The target is a LysM peptidoglycan-binding domain-containing protein from Clostridium.

Target sequence: MDFYIKYSDSEMLMLPVTPSDFTIQAGNNTQNVTVTNIGELSLWGPEKLRSISIQSFFPYRFHSSYCSYRGFPKPWDCIETINKWRNSGKPIRLLIIDRSREVDINIEMLIETLDASMRDASGDVYFTLAFKEYRRVKLEQVKGNQNIEPVRPTPPTVPSKPSSGQRTHKVVSGDTLWGLAKKYYGNGSKYPTIFNANKDKIKDPNLILTGWVLVIP

Starting binder: QSFVDAIEFMSARGLFADSPQAFIDEANALGDEAFGRIVDRKRRRQGLPPLSDAEMQRVFTLYLRFFRQ

A model of the two together, with the target as the first chain:
């Protein structure tokens, strides 16, 4: 049984590892409507859209014991692709094809959620996908909304000199642990050294307060 | 925070010029001291200015939490 997520004629992903099981959920909708002179009424709604949940993993390497094909995209590339499709707001087509090449499932769906995790150092990525059936309606669409991207600058400099033992730095506006590690160690990636020396004050490495005196080991 | 949120945040900052997997593999292979240079190279290839120190710290923190092996 082969699982395909088709976004367009040119963008499709076959799952490298077939899920052993999947769940379909359906039901009827009811809703309450308030009428001014009568009060609240309970109305029977249209049939509830179907939901499908799938759990599997994206393997880092091919293994003939569980991979359906060779040359599949690497795990985080798969995750990014699916998440871009989810964020597009466009439906995908979920195709599930049995071993006789008959189509068991062919449903237009929205990707509702994508959860991912790693469980070991193999590079394999485990995921849960939740789909909701997409139903086309004849409506005018209403557009909404916007991007915001802030930008900002710059510290002054103070000379420093290593001495035996510990040194300190008083936090000023615009300081970051990355910037301090770059200043004192030549590389911002060493900021965990400053963070770990100041855990009594610093709870979040991305948040240091003006006026703090930090130990620079 | 989640792995998917981390991928989304790092993608929005132009770290994935080639692909997320290529970035993560390169950062793991070259080590933490190369991280800033890798990010700057990926952004430069896209015509983007360098990240601020604050944004660089945020993406490196996510890398350490979720993707460093």
């Amino acid at each position: 049984m082969d699982f395909y997520i088709k976004y367009s004629d040119s963008e499709m992903l076959m799952l490298p590892v077939t899920p052993s099981d999947f769940t379909i959920q359906a039901g009827n909708n009811t809703q309450n409507v308030t009428v001014t002179n009568i009060g609240e009424l309970s109305l029977w709604g249209p049939e509830k859209l179907r939901s499908i949940s799938i759990q599997s993993f994206f393997p880092y390497r091919f293994h003939s014991s569980y991979c359906s094909y060779r040359g599949f995209p690497k795990p985080w590339d798969c995750i990014e692709t699916i998440n871009k499709w989810r964020n597009s707001g466009k439906p995908i087509r979920l195709l599930i094809i049995d071993r006789s090449r008959e189509v068991d499932i062919n449903i237009e769906m929205l990707i509702e959620t994508l959860d991912a995790s790693m469980r070991d150092a193999s590079g394999d990525v485990y995921f849960t996908l939740a789909f909701k059936e997409y139903r086309r309606v004849k409506l005018e669409q209403v557009k909404g909304n916007q991007n915001i991207e802030p930008v900002r600058p710059t510290p002054p400099t103070v000379p420093s000199k290593p001495s035996s033992g510990q040194r300190t730095h008083k936090v000023v506006s615009g300081d970051t642990l990355w910037g301090l590690a770059k200043k004192y160690y030549g590389n911002g990636s060493k900021y965990p050294t400053i963070f770990n020396a100041n855990k009594d004050k610093i709870k979040d490495p991305n948040l240091i307060l003006t006026g703090w005196v930090l130990v620079i080991p | 925070q989640s792995f998917v949120d981390a991928i989304e945040f790092m993608s929005a900052r132009g770290l994935f010029a080639d692909s997320p997997q290529a970035f993560i593999d390169e950062a793991n292979a070259l080590g933490d001291e190369a991280f800033g240079r890798i990010v700057d190279r990926k952004r430069r290839r896209q015509g983007l200015p360098p990240l601020s120190d604050a944004e660089m710290q945020r993406v490196f923190t996510l890398y350490l939490r979720f993707f460093r092996q």

All structures and binding changes described here are computed predictions, not measurements.

## Mutant 1

Do tryptophans in place of the binder's Gln21 and Phe35 help or harm binding?

They are predicted to harm it, so the starting design remains the incumbent, the best so far. In helix 2, Gln21 rests against the target's Tyr60, Lys74 and Trp76 and hydrogen-bonds to Trp76 and Asp77, whereas Trp21 finds no lasting partner. Trp35, in helix 3, meets the target's Trp178 more fully than phenylalanine does, but the pose shifts and the binder's Phe3 loses packing. The losses seem to outweigh the gain.

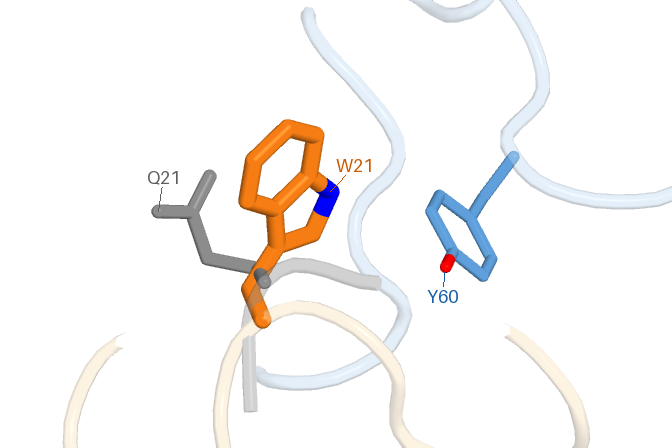
Tryptophan (orange) in place of Gln21 (gray), with the target's Tyr60 (blue) and the old binder laid onto the new pose. These views use one predicted model apiece and draw its polar contacts as dashes; only those that persist from model to model count as bonds in the text.

## Mutant 2

Would threonine in place of Ile24 and methionine in place of Gln57 make this a weaker binder?

Yes, a far weaker one in the prediction, with no reliable pose. Gln57, in helix 4, hydrogen-bonds to the target's Asn206 and to the backbone of its Leu177, Trp178 and Pro205. Methionine has no side-chain amide to do this. Threonine also offers the target's Trp76 less hydrophobic surface than Ile24 does, so either mutation could be responsible.

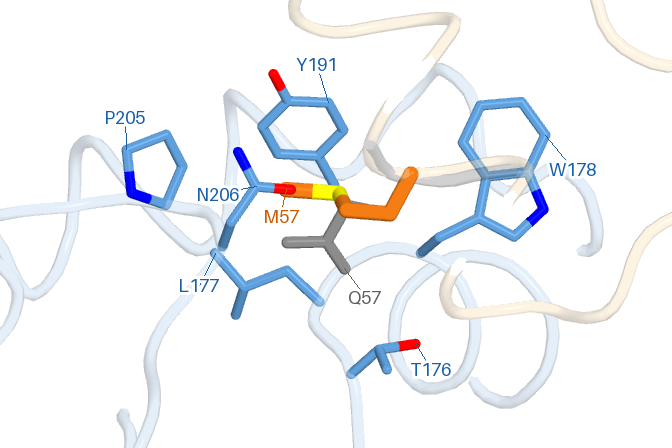
Methionine in place of Gln57, with the target's Leu177, Trp178, Pro205 and Asn206.

## Mutant 3

Weaker or stronger: the binder with alanine in place of Ser11 and leucine in place of Glu33?

Much weaker, as modelled, and its position on the target becomes uncertain. Ser11 in helix 1 hydrogen-bonds to the target's Glu80, while Glu33 in helix 3 forms a salt bridge with the target's Lys190. Nonpolar side chains can supply neither interaction, which plausibly explains the drop.

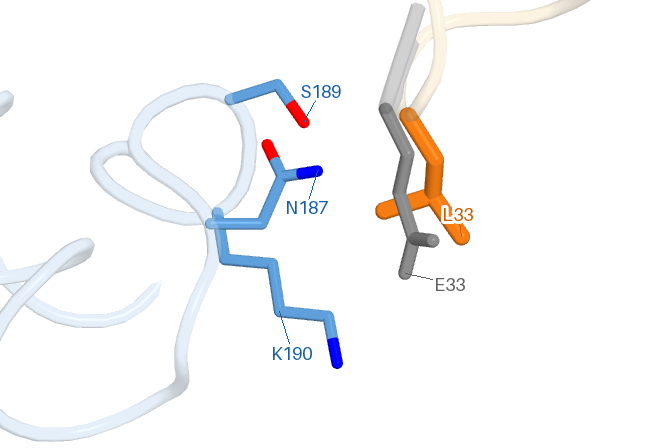
Leucine in place of Glu33, with the target's Asn187, Ser189 and Lys190.

## Mutant 4

Where does the binder with methionine in place of Pro20 and asparagine in place of Gln57 land relative to the incumbent?

Far above it in predicted binding, and both mutations are carried forward. Asn57 keeps glutamine's hydrogen bonds on a shorter side chain and packs against the target's Thr176 instead of Leu177. Met20, in helix 2, still lies against the target's Trp76 and Glu80 and adds a backbone hydrogen bond to Glu80, probably through the NH that proline lacks. The binder's Phe3 also trades the target's Ser117 and Met118 for Ile79, Leu114 and Asp115. The gain cannot be assigned to either mutation alone.

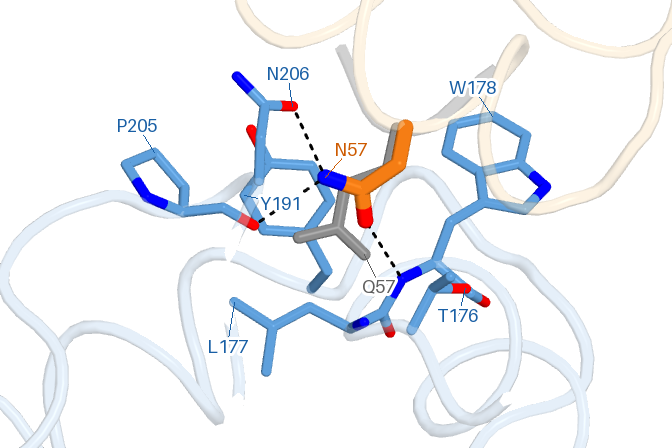
Asparagine in place of Gln57, with the target's Thr176, Leu177, Trp178, Tyr191, Pro205 and Asn206.

## Mutant 5

Is the binder helped or harmed by glutamine in place of Val4 and lysine in place of Phe67?

Harmed, the prediction says. Val4 in helix 1 touches the target's Arg86 and Leu114, and glutamine keeps only Arg86. Phe67 in helix 4 leans on the target's Trp76, which lysine does not hold. Lost hydrophobic packing is the likely cost.

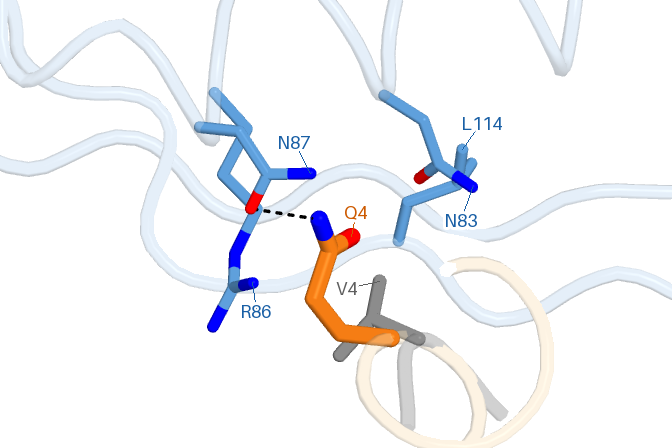
Glutamine in place of Val4, with the target's Asn83, Arg86, Asn87 and Leu114.

## Mutant 6

Does the binder become weaker with alanine in place of Val4 and valine in place of Ile7?

Yes, it is expected to be weaker. Ala4 only grazes the target's Arg86 and Leu114, and position 7, already in light contact, now brushes only the target's Asn83. The binder's Glu8 and Ser19 lose hydrogen bonds too, suggesting that smaller side chains seat helix 1 less securely.

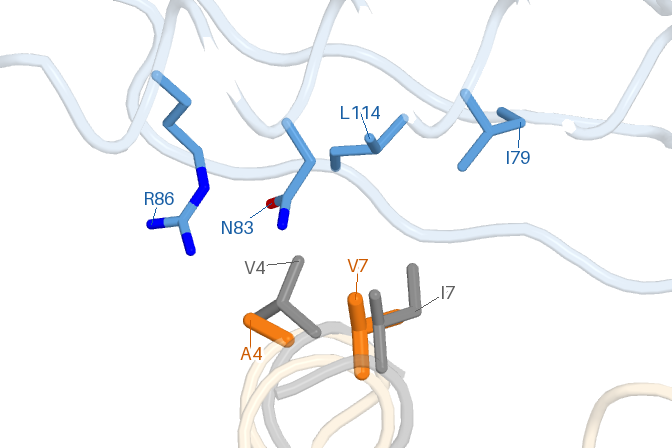
Alanine in place of Val4 and valine in place of Ile7, with the target's Ile79, Asn83, Arg86 and Leu114.

## Mutant 7

Is the binder weaker or stronger with leucine in place of Glu8 and proline in place of Ile24?

It is predicted to be weaker, and it adopts a different pose. Glu8's hydrogen bonds to the target's Asn83 and Asn87 disappear, as does Ile24's contact with the target's Trp76, and neither replacement makes a stable contact. Proline may also distort helix 2.

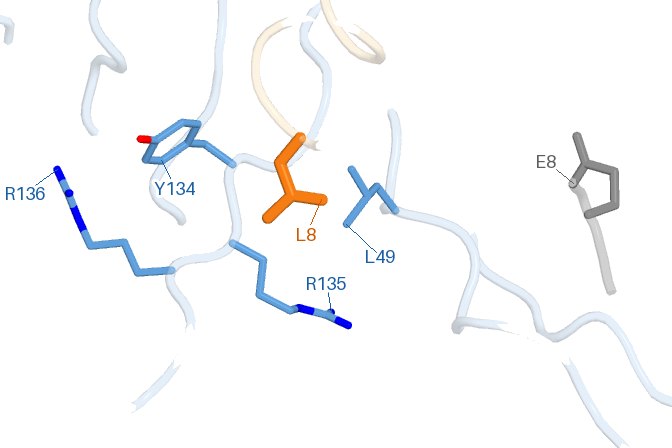
Leucine in place of Glu8, with the target's Leu49, Tyr134, Arg135 and Arg136 and the old binder laid onto the new pose.

## Mutant 8

Where do asparagine in place of Phe3 and histidine in place of Phe60 leave the binder relative to the incumbent?

Far below it in computed binding. Phe3 spans the target's Trp76, Ile79, Leu114, Asp115 and Ala116, while asparagine reaches only Ala116. In helix 4, His60 keeps contact with the target's Trp178, Ser189 and Tyr191 but loses Pro192. Both new residues add hydrogen bonds, which apparently cannot make up for the lost hydrophobic surface.

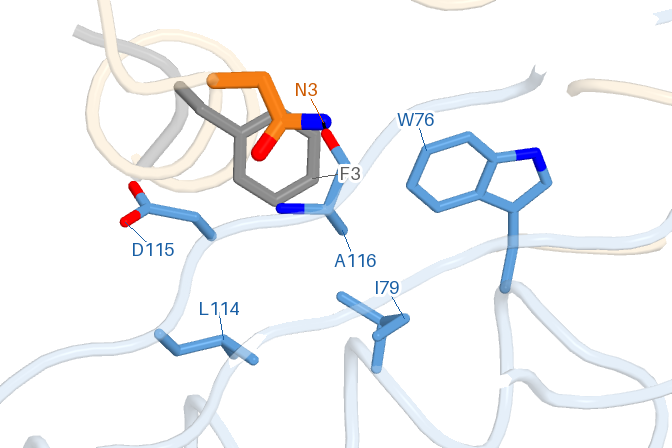
Asparagine in place of Phe3, with the target's Trp76, Ile79, Leu114, Asp115 and Ala116.

## Mutant 9

Do alanine in place of Met20 and phenylalanine in place of Asp32 help or harm the binder?

They greatly harm predicted binding, although the local contacts hardly explain why. Ala20 still touches the target's Trp76 and Glu80, with its backbone hydrogen bond moving to Asp77. Phe32, in helix 3, keeps a backbone bond to the target's Ser189. The binder's Phe3 returns to its earlier partners, so a change in seating may contribute.

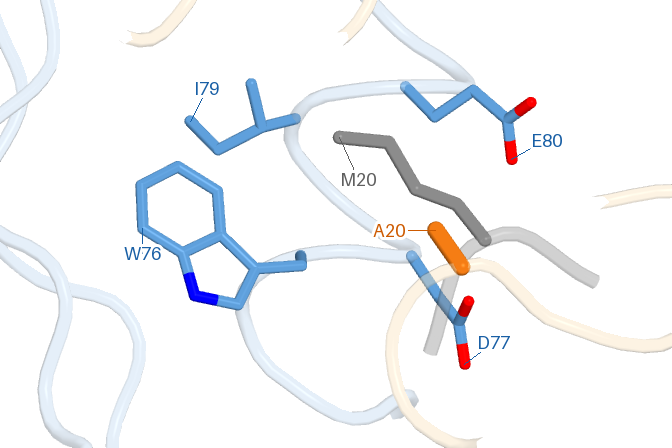
Alanine in place of Met20, with the target's Trp76, Asp77, Ile79 and Glu80.

## Mutant 10

Would isoleucine in place of Glu33 and leucine in place of Arg58 weaken the binder?

Yes, severely, according to a prediction that yields no dependable pose. Isoleucine cannot reproduce Glu33's salt bridge to the target's Lys190. Arg58, in helix 4, lies against the target's Asn206, a polar neighbour that may suit leucine poorly. As in mutant 3, a hydrophobic residue at 33 accompanies a large loss, though neither case isolates it.

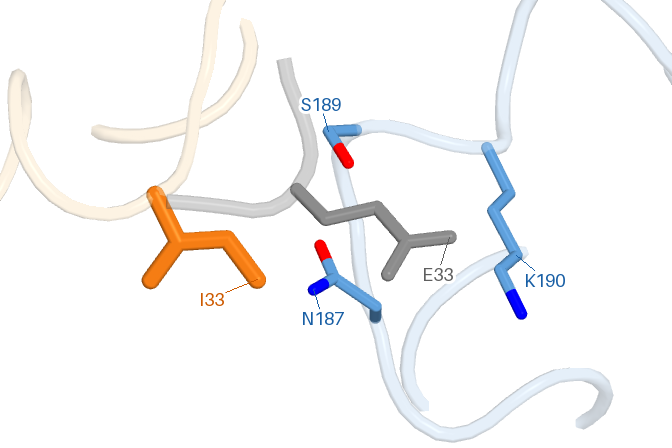
Isoleucine in place of Glu33, laid onto the earlier pose, with the target's Asn187, Ser189 and Lys190.

## Mutant 11

Weaker or stronger: the binder with aspartate in place of Val4 and tryptophan in place of Asp53?

Far weaker, as computed, with no trustworthy pose. Asp53 in helix 4 sits against the target's Trp178 and Gly179 and forms a salt bridge with Lys182. Tryptophan removes the charge and may be too bulky there. Asp4 would meanwhile bring a charge beside the target's hydrophobic Leu114.

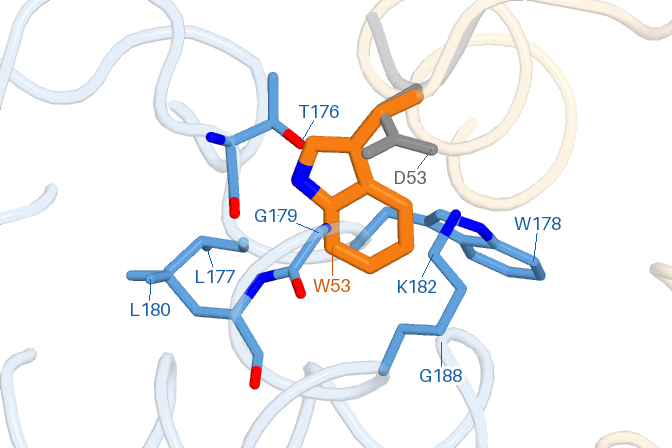
Tryptophan in place of Asp53, laid onto the earlier pose, with the target's Trp178, Gly179 and Lys182.

## Mutant 12

How does the binder with tryptophan in place of Asp25 and isoleucine in place of Thr61 stand against the incumbent?

Far below it in predicted binding, and in a different pose. In helix 2, Asp25's hydrogen bond to the target's Tyr60 gives way to a glancing contact with Arg70. In helix 4, Ile61 touches the target's Tyr191, Pro205 and Asn206 but loses threonine's hydrogen bonds to Tyr191 and Asn206. Packing seems a poor substitute for these polar interactions.

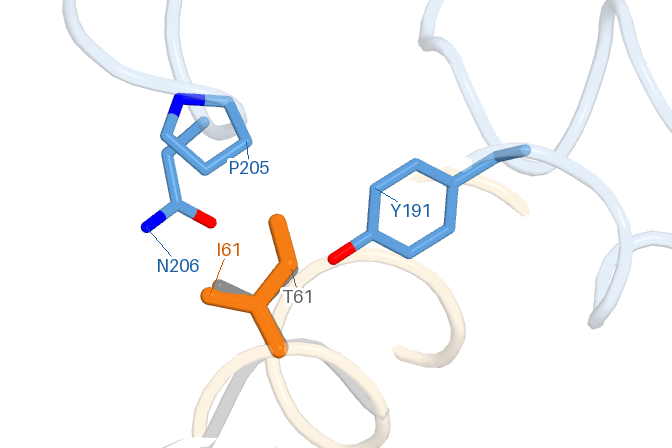
Isoleucine in place of Thr61, with the target's Tyr191, Pro205 and Asn206 and the old binder laid onto the new pose.

## Mutant 13

Do valines in place of the binder's Ser19 and Leu64 help or harm binding?

They are predicted to harm it badly. Valine lacks the hydroxyl of Ser19, a loop residue that hydrogen-bonds to the target's Asp77. Val64, in helix 4, loses leucine's faint contact with the target's Tyr191 and Pro192. The pose shifts and the binder's Phe3 loses packing, which may explain why modest mutations cost so much.

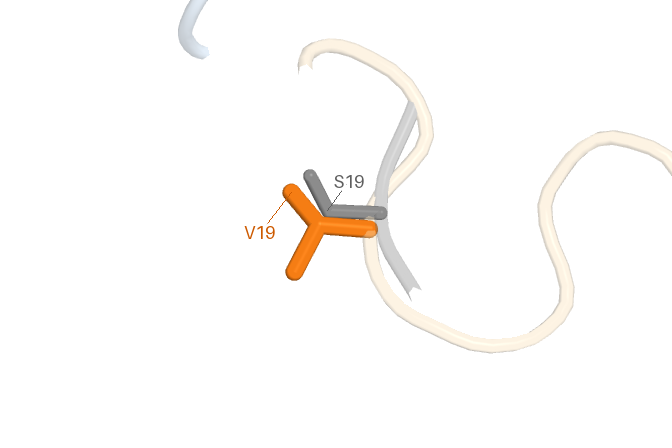
Valine in place of Ser19, with the old binder laid onto the new pose and no target residue near enough to draw.

## Mutant 14

Would serine in place of Asp25 and asparagine in place of Leu62 make the binder weaker?

No, it is predicted to be stronger, and both mutations join the incumbent. The local contacts do not explain this: Ser25 gives up the hydrogen bond to the target's Tyr60, and position 62, in helix 4, has no persistent partner before or after. The pose is different, with helices 3 and 4 still holding the target around Trp178 and Tyr191, while the Trp76 patch drops out of the stable interface.

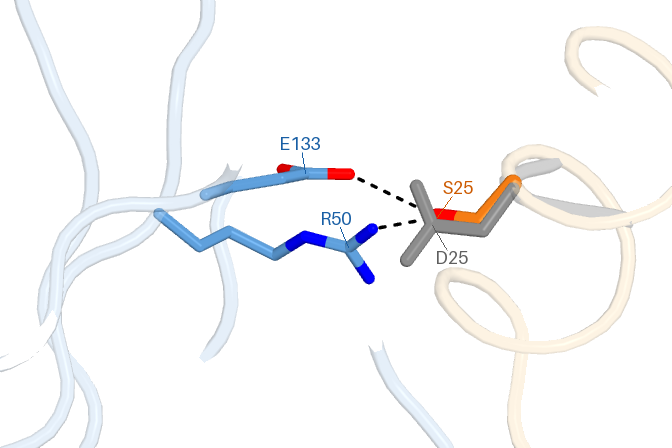
Serine in place of Asp25, with the target's Arg50 and Glu133 and the old binder laid onto the new pose.

## Mutant 15

Is the binder weaker or stronger with tryptophan in place of Asn57 and serine in place of Arg58?

Much weaker in the prediction, which cannot place it reliably. Asn57 fits among the target's Thr176, Trp178 and Tyr191 and bonds to the nearby target backbone. A large indole ring probably matches neither the space nor the bonding pattern. Serine also offers the target's Asn206 less surface than Arg58 does.

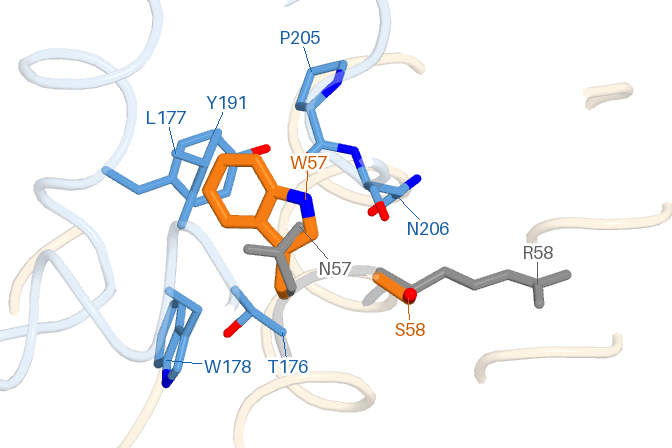
Tryptophan in place of Asn57 and serine in place of Arg58, laid onto the earlier pose, with the target's Trp178, Tyr191 and Asn206.

## Mutant 16

Where does the binder with phenylalanines in place of Leu30 and Met56 land relative to the incumbent?

Far below it in modelled binding, with its pose in doubt. Flexible Met56, in helix 4, rests on the target's Trp178, where a rigid ring may not fit. Leu30, in helix 2, has no regular contact with the target, so any effect there might come through the binder's own fold.

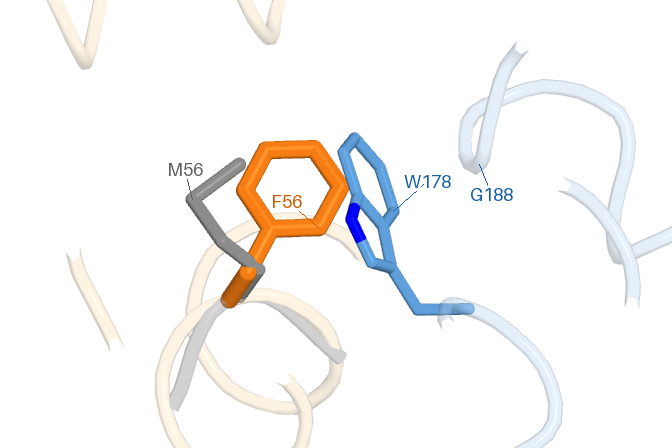
Phenylalanine in place of Met56, laid onto the earlier pose, with the target's Trp178 and Gly188.

## Mutant 17

Do aspartate in place of Glu33 and glutamate in place of Gln69 help or harm the binder?

Neither, really: predicted binding is about the same, and the incumbent stays. Despite a shift in pose, Asp33 keeps the salt bridge to the target's Lys190 and the backbone bond to Asn187, and adds a hydrogen bond to Ser189. The binder's terminal position 69 holds no contact in either form. Keeping the negative charge at 33 appears to matter more than side-chain length.

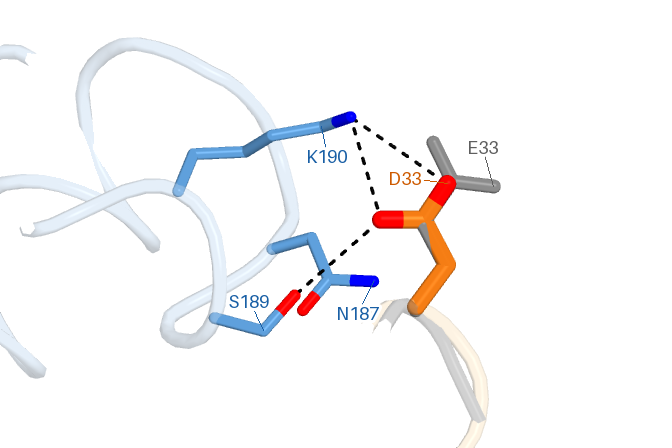
Aspartate in place of Glu33, with the target's Asn187, Ser189 and Lys190 and the old binder laid onto the new pose.

## Mutant 18

Does the binder become weaker with valine in place of Phe35 and methionine in place of Asn57?

Yes, it is predicted to be far weaker, and no convincing pose emerges. As in mutant 2, methionine removes the amide that bonds to the target's Leu177, Trp178, Pro205 and Asn206. That is a likely cause, although Phe35, which only skims the target's Trp178, may also support the binder's fold.

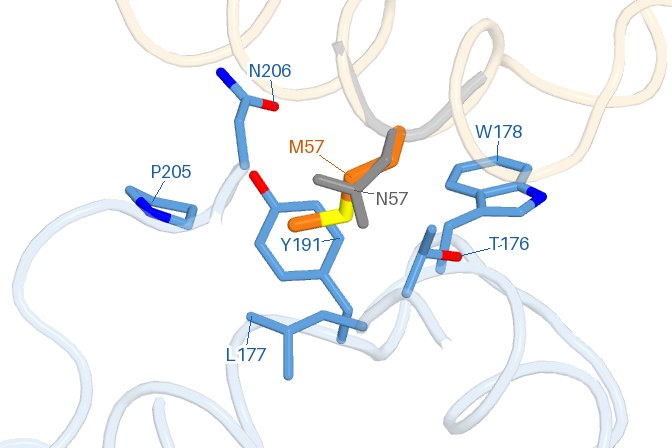
Methionine in place of Asn57, laid onto the earlier pose, with the target's Leu177, Trp178, Pro205 and Asn206.

## What the predictions favor

The best design overall is mutant 14, predicted to bind far better than the starting binder. It carries methionine in place of Pro20, serine in place of Asp25, and asparagines in place of Gln57 and Leu62.

Final sequence: QSFVDAIEFMSARGLFADSMQAFISEANALGDEAFGRIVDRKRRRQGLPPLSDAEMNRVFTNYLRFFRQ

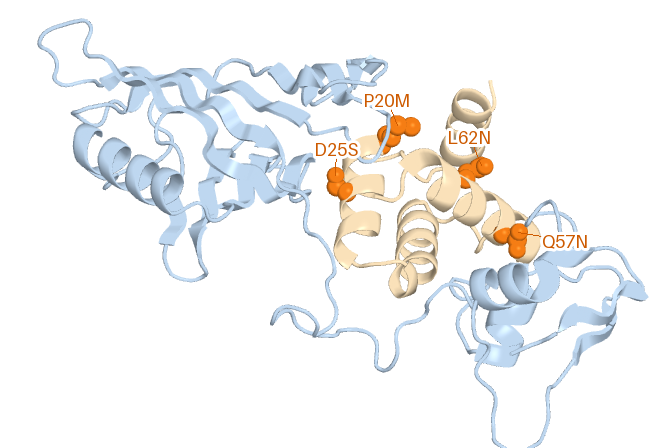
The final complex, with the target pale blue, the binder pale orange and side chains that differ from the start as orange spheres.

Binder helices 3 and 4 carry the confidently modelled interface. At its centre, the predictions favor an amide at binder position 57, asparagine in the best design, to hydrogen-bond with the target's backbone. Around it, the binder's Met56 and Phe60 give hydrophobic cover to the target's Trp178, and its Thr61 offers a hydroxyl to the target's Tyr191 and Asn206. Acidic side chains at binder positions 33 and 53 pair with the target's Lys190 and Lys182, with either acid tolerated at 33. The binder's Asp32 backbone and Arg58 complete the site, meeting the target's Ser189 and Asn206 respectively.

The predictions argue against hydrophobic replacements for these polar residues, and against bulky rings at binder positions 53, 56 and 57. In poses that also use the target's Trp76 patch, they favor keeping hydrophobic side chains such as the binder's Phe3 and Val4. Because every mutant changes two residues, each of these single-position preferences remains an inference.